# Mutating an antibody Fv against ribosomal protein uL24

The target is large ribosomal subunit protein uL24.

Target sequence: MAKPKIKFVPDSLHVKTGDIVYVISGKDKKMTGKVLKVFPKKGKIIVEGINIVTKHLKPSQVNPQGGVVQKEAAIFSSKVMLFDEKTKSPTRVGYEVRDGKKVRISKKSGEII

Starting Fv, numbered sequentially along each chain: VH: QVQLVQSGGGVVQPGRSLKLSCLASGYDITSNQMNWVKQRPGRGLEWIGRIYPDIDFKHYNQDFKDRFTISRDKSKNTLYLQMNSLRPEDTAVYYCARQKGRDFIDWGQGTLVTVSS VL: DIQMTQSPSTLSASVGDRVTITCKASENIRNLLSWYQQKPGKAPKLLIYGASILQTGVPSRFSGSGSGTDFTLTISSLQPDDFATYYCGQLPFDDMTFGQGTKVEVK

All structures and binding effects here are computed rather than measured, and may be mistaken.

## 1. Heavy-chain I55L

Problem: Is I55L predicted to improve or worsen binding?

Solution: Worsen it, so the starting design remains the baseline. Isoleucine rests against target I20, whereas the mutant has no reliable pose. Leucine is similarly hydrophobic, so branching may matter.

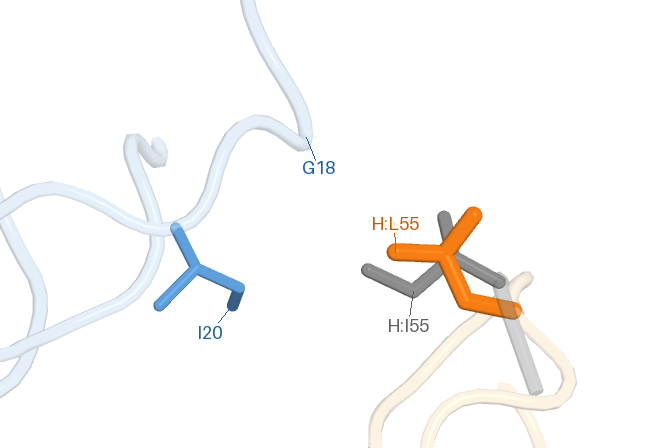
Heavy-chain I55L near target G18 and I20, with the old side chain gray, the new one orange and target residues blue. Here and below, any dashes link polar atoms that lie close in one sampled model; the discussion ignores those that don't recur across predictions.

## 2. Heavy-chain Y52A

Problem: Would I regret ordering Y52A?

Solution: Probably; predicted binding gets far worse. Tyrosine lies against target I20 and K34. The mutant cannot be placed confidently, perhaps because alanine leaves that surface uncovered.

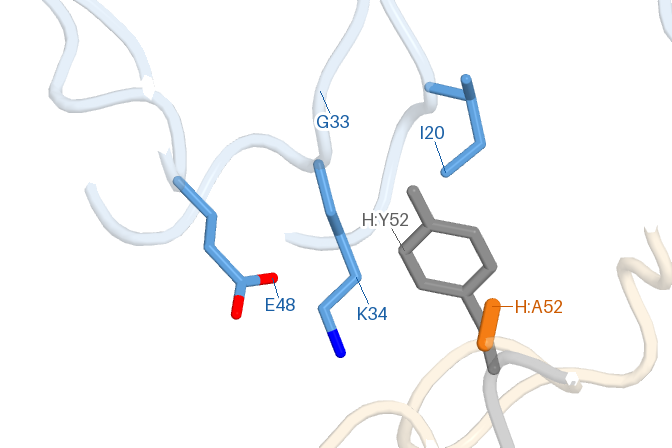
Heavy-chain Y52A near target I20, K34 and E48.

## 3. Light-chain R30K

Problem: Does R30K improve complementarity with the target?

Solution: No, modelled binding worsens sharply. Arginine forms a salt bridge with target D28 and touches K27 despite their like charges. Lysine yields no dependable pose, suggesting that positive charge alone is insufficient.

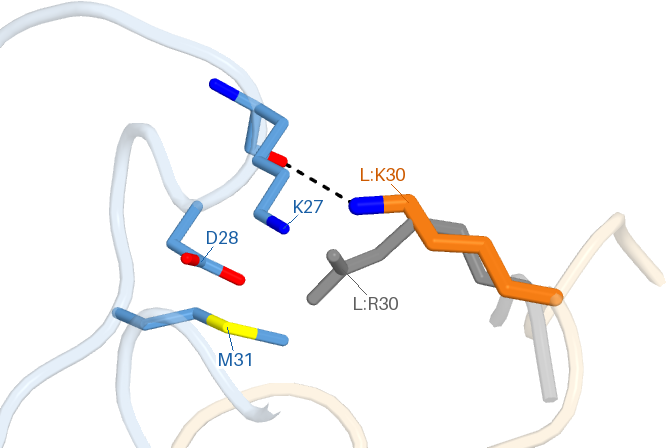
Light-chain R30K near target K27, D28 and M31.

## 4. Light-chain L32G

Problem: Can the L32G mutant out-bind the baseline?

Solution: No, it is predicted to fall far short. Leucine meets target M31. Glycine has no side chain to supply that hydrophobic contact, which may explain the mutant's uncertain placement.

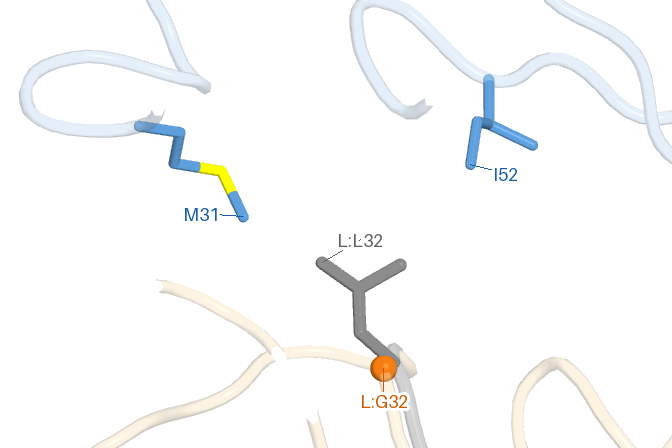
Light-chain L32G near target M31 and I52.

## 5. Heavy-chain Y52L

Problem: Does Y52L strengthen or weaken predicted binding?

Solution: It weakens it, and no convincing pose emerges. Since alanine also loses, target I20 and K34 seem to prefer tyrosine's broad ring to a smaller aliphatic group.

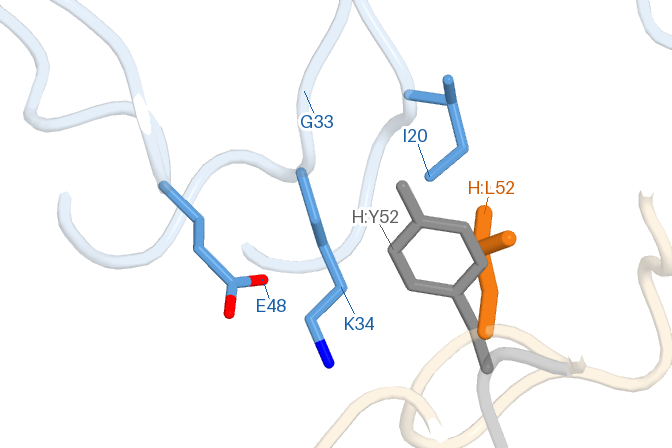
Heavy-chain Y52L near target I20, K34 and E48.

## 6. Heavy-chain R102K

Problem: Is R102K a mutation I'd regret ordering?

Solution: Probably; computed binding gets worse. Arginine contacts target M31 and G49 and hydrogen-bonds to the G49 backbone. The mutant's pose is unresolved, possibly because lysine lacks arginine's flat, donor-rich tip.

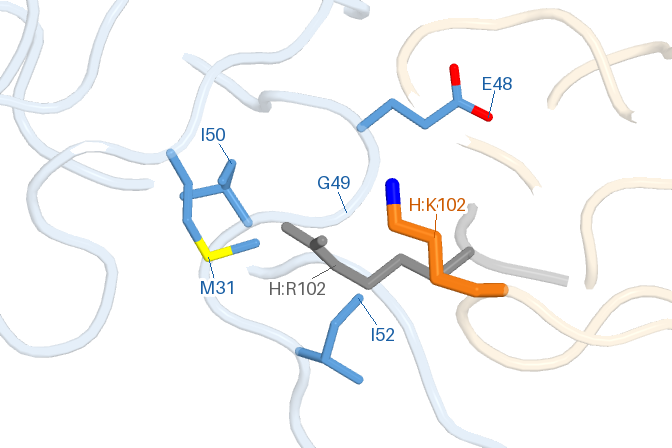
Heavy-chain R102K near target M31, G49 and I52.

## 7. Light-chain F93K

Problem: Does F93K make the interface more complementary?

Solution: Yes, predicted binding improves, and F93K joins the baseline. Phenylalanine has no consistent target contact, while lysine grazes target M31. Light-chain I53 also gains contact with target V69. These small changes do not clearly explain the gain.

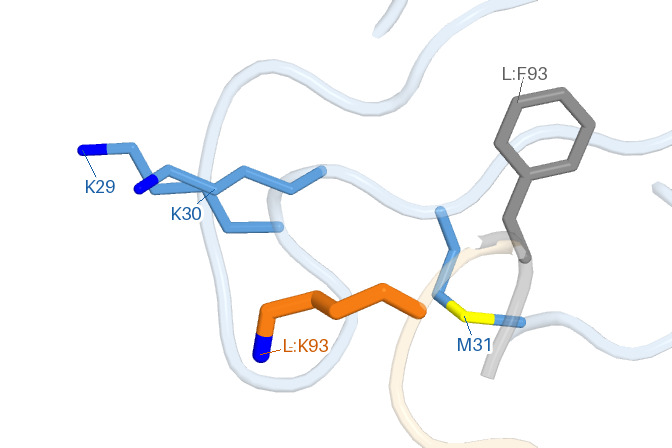
Light-chain F93K near target K29, K30 and M31.

## 8. Heavy-chain R50P

Problem: Can R50P bind better than the baseline?

Solution: No, it is expected to bind far worse, and its pose is unreliable. Arginine only brushes target T32, so direct contact explains little. Proline may distort the backbone leading into CDR-H2.

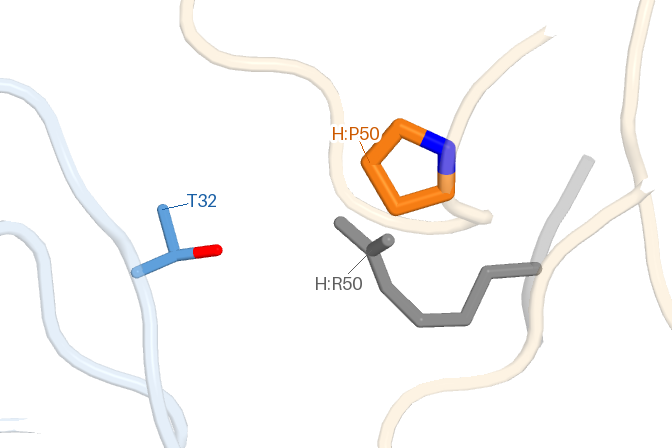
Heavy-chain R50P near target T32.

## 9. Light-chain L32E

Problem: Does L32E help or hurt modelled binding?

Solution: It hurts greatly, leaving no trustworthy pose. In this baseline, leucine sits against target I52. A charge probably suits that hydrophobic neighbor poorly, and the glycine result also points to a need for nonpolar bulk.

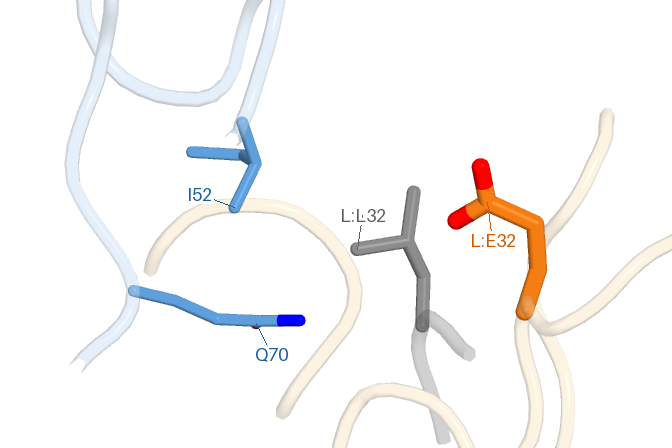
Light-chain L32E near target I52 and Q70.

## 10. Light-chain G50A

Problem: Would I be sorry to have ordered G50A?

Solution: Probably; predicted binding drops steeply. Glycine lightly touches target Q70, and the mutant has no settled placement. That contact explains little, though a methyl group might crowd the site or strain the loop.

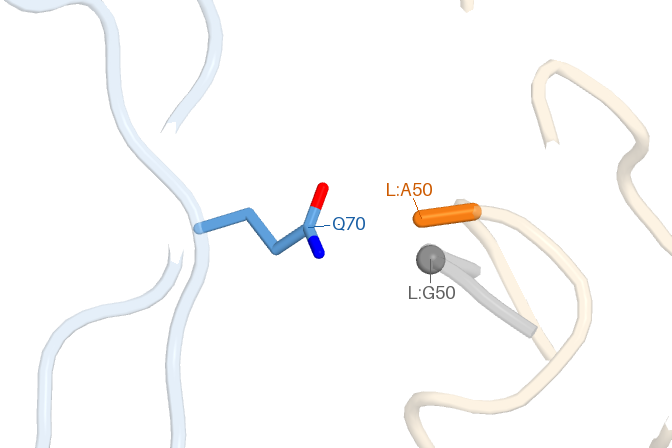
Light-chain G50A near target Q70.

## 11. Heavy-chain G101D

Problem: Does G101D improve the fit to the target?

Solution: No, computed binding is far worse. Glycine's backbone hydrogen-bonds to target E48, whereas the mutant cannot be positioned reliably. Aspartate may be repelled by target E48 and E72.

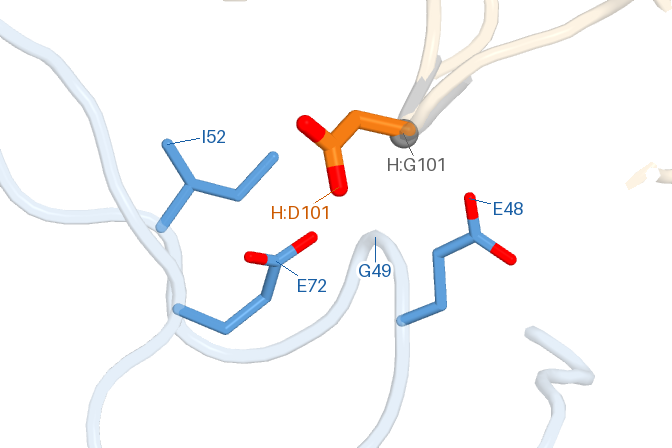
Heavy-chain G101D near target E48, I52 and E72.

## 12. Light-chain L91I

Problem: Can the L91I mutant out-bind the baseline?

Solution: No, the prediction is roughly a tie, and the mutation is not kept. Both side chains just skim target M31, so moving the branch apparently changes little.

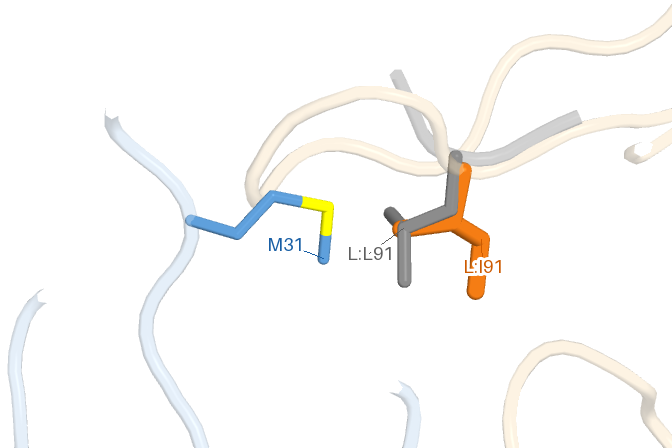
Light-chain L91I near target M31.

## 13. Heavy-chain G101L

Problem: Is G101L expected to improve or worsen binding?

Solution: Improve it, and it is carried forward. In place of glycine's backbone bond to target E48, leucine nestles against I52, Q70, K71 and E72. It plausibly fills available space, which suggests aspartate's trouble is charge rather than size.

Elsewhere, heavy-chain I55 gains contact with target K34, and light-chain R30 hydrogen-bonds to the target K27 backbone. Packing is lost between heavy-chain R102 and target G49, and between light-chain I53 and target V69.

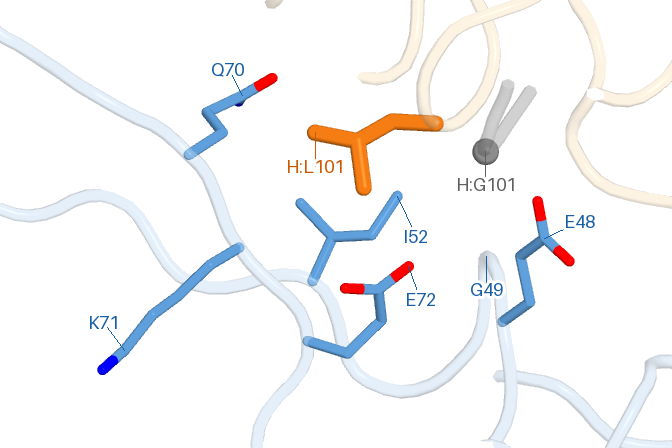
Heavy-chain G101L near target I52, Q70, K71 and E72.

## 14. Light-chain L91Q

Problem: Would I regret ordering L91Q?

Solution: No, predicted binding improves, and L91Q enters the baseline. Glutamine, like leucine, only grazes target M31, so the benefit may be indirect. Light-chain L32 now packs against target I52, and light-chain K93 against target M31, although light-chain R30 loses its bond to the target K27 backbone.

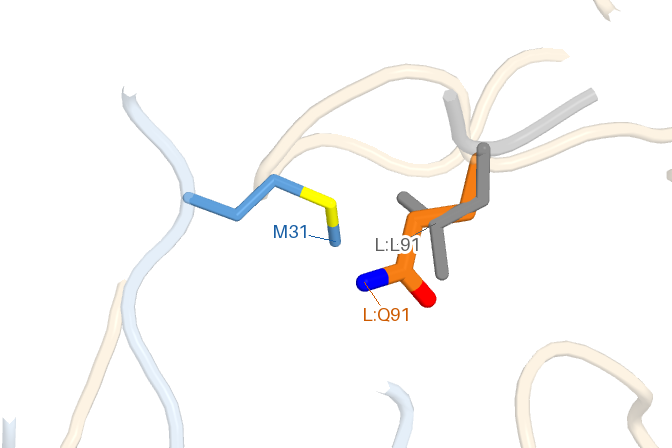
Light-chain L91Q near target M31.

## 15. Heavy-chain R102F

Problem: Does R102F improve complementarity at the interface?

Solution: No, modelled binding is much worse, with no credible pose. Here arginine forms a salt bridge with target D28, contacts M31 and I52, and hydrogen-bonds to the G49 backbone. Phenylalanine offers bulk but neither polar interaction, a likely reason for the loss.

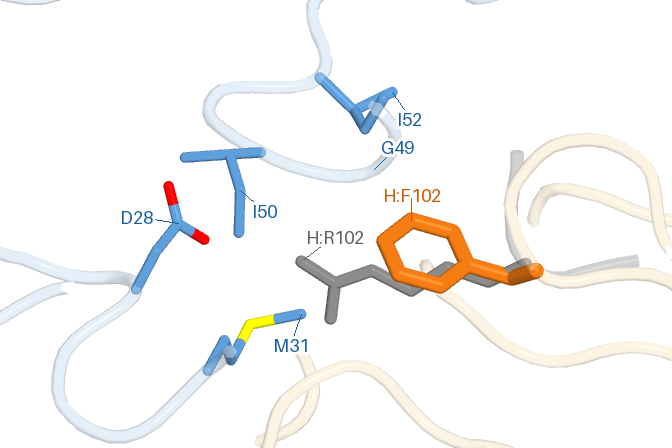
Heavy-chain R102F near target D28, M31, G49 and I52.

## 16. Heavy-chain F57R

Problem: Can F57R bind more tightly than the baseline?

Solution: No, it is predicted to fall far short. Phenylalanine covers target I20, F83 and E85. Arginine keeps the I20 contact and hydrogen-bonds to target T32, but this apparently cannot repay the lost packing against F83 and E85.

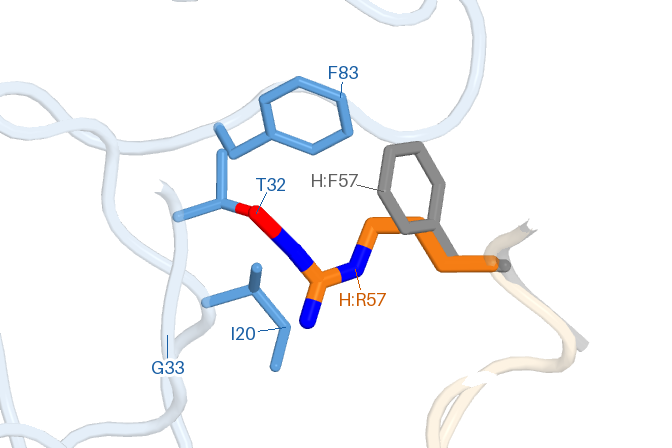
Heavy-chain F57R near target I20, T32 and F83.

## What this target wants from a binder

The best design carries heavy-chain G101L with light-chain L91Q and F93K. It has a confidently modelled interface and is predicted to bind far better than the start.

Final sequence: VH: QVQLVQSGGGVVQPGRSLKLSCLASGYDITSNQMNWVKQRPGRGLEWIGRIYPDIDFKHYNQDFKDRFTISRDKSKNTLYLQMNSLRPEDTAVYYCARQKLRDFIDWGQGTLVTVSS VL: DIQMTQSPSTLSASVGDRVTITCKASENIRNLLSWYQQKPGKAPKLLIYGASILQTGVPSRFSGSGSGTDFTLTISSLQPDDFATYYCGQQPKDDMTFGQGTKVEVK

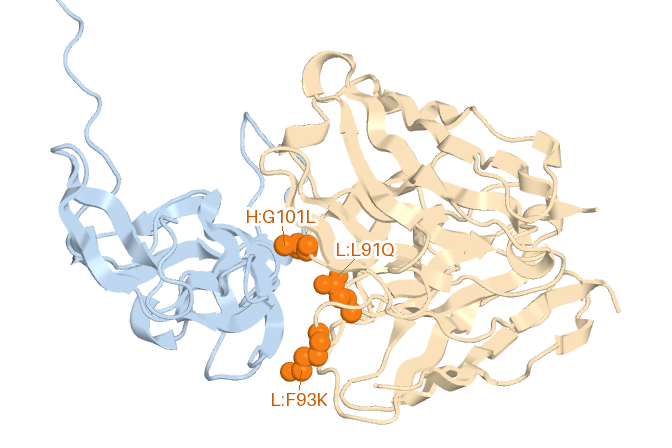
The final complex, with the target pale blue, the binder pale orange and the mutated side chains as orange spheres.

On the heavy chain, the predictions favor aromatic Y52 and F57 and branched I55 around target I20, with acidic D54 pairing with target K34. In CDR-H3, they favor hydrophobic L101 beside target I52, and R102 reaching target D28 and the G49 backbone.

On the light chain, they favor R30 for target D28, hydrophobic L32 for target I52, tiny G50 and polar Q91. In the final model, light-chain K93 contacts target M31 and hydrogen-bonds to the K29 backbone. Light-chain D94 bonds to target T32, and light-chain Y49 and I53 meet target Q70, though these positions are untested.

The predictions argue against acidic residues at heavy-chain 101 or light-chain 32, proline at heavy-chain 50, and removing the CDR-H2 rings or the side chain of light-chain L32. Even conservative mutations fare worse: lysine for heavy-chain R102 or light-chain R30, heavy-chain I55L and light-chain G50A.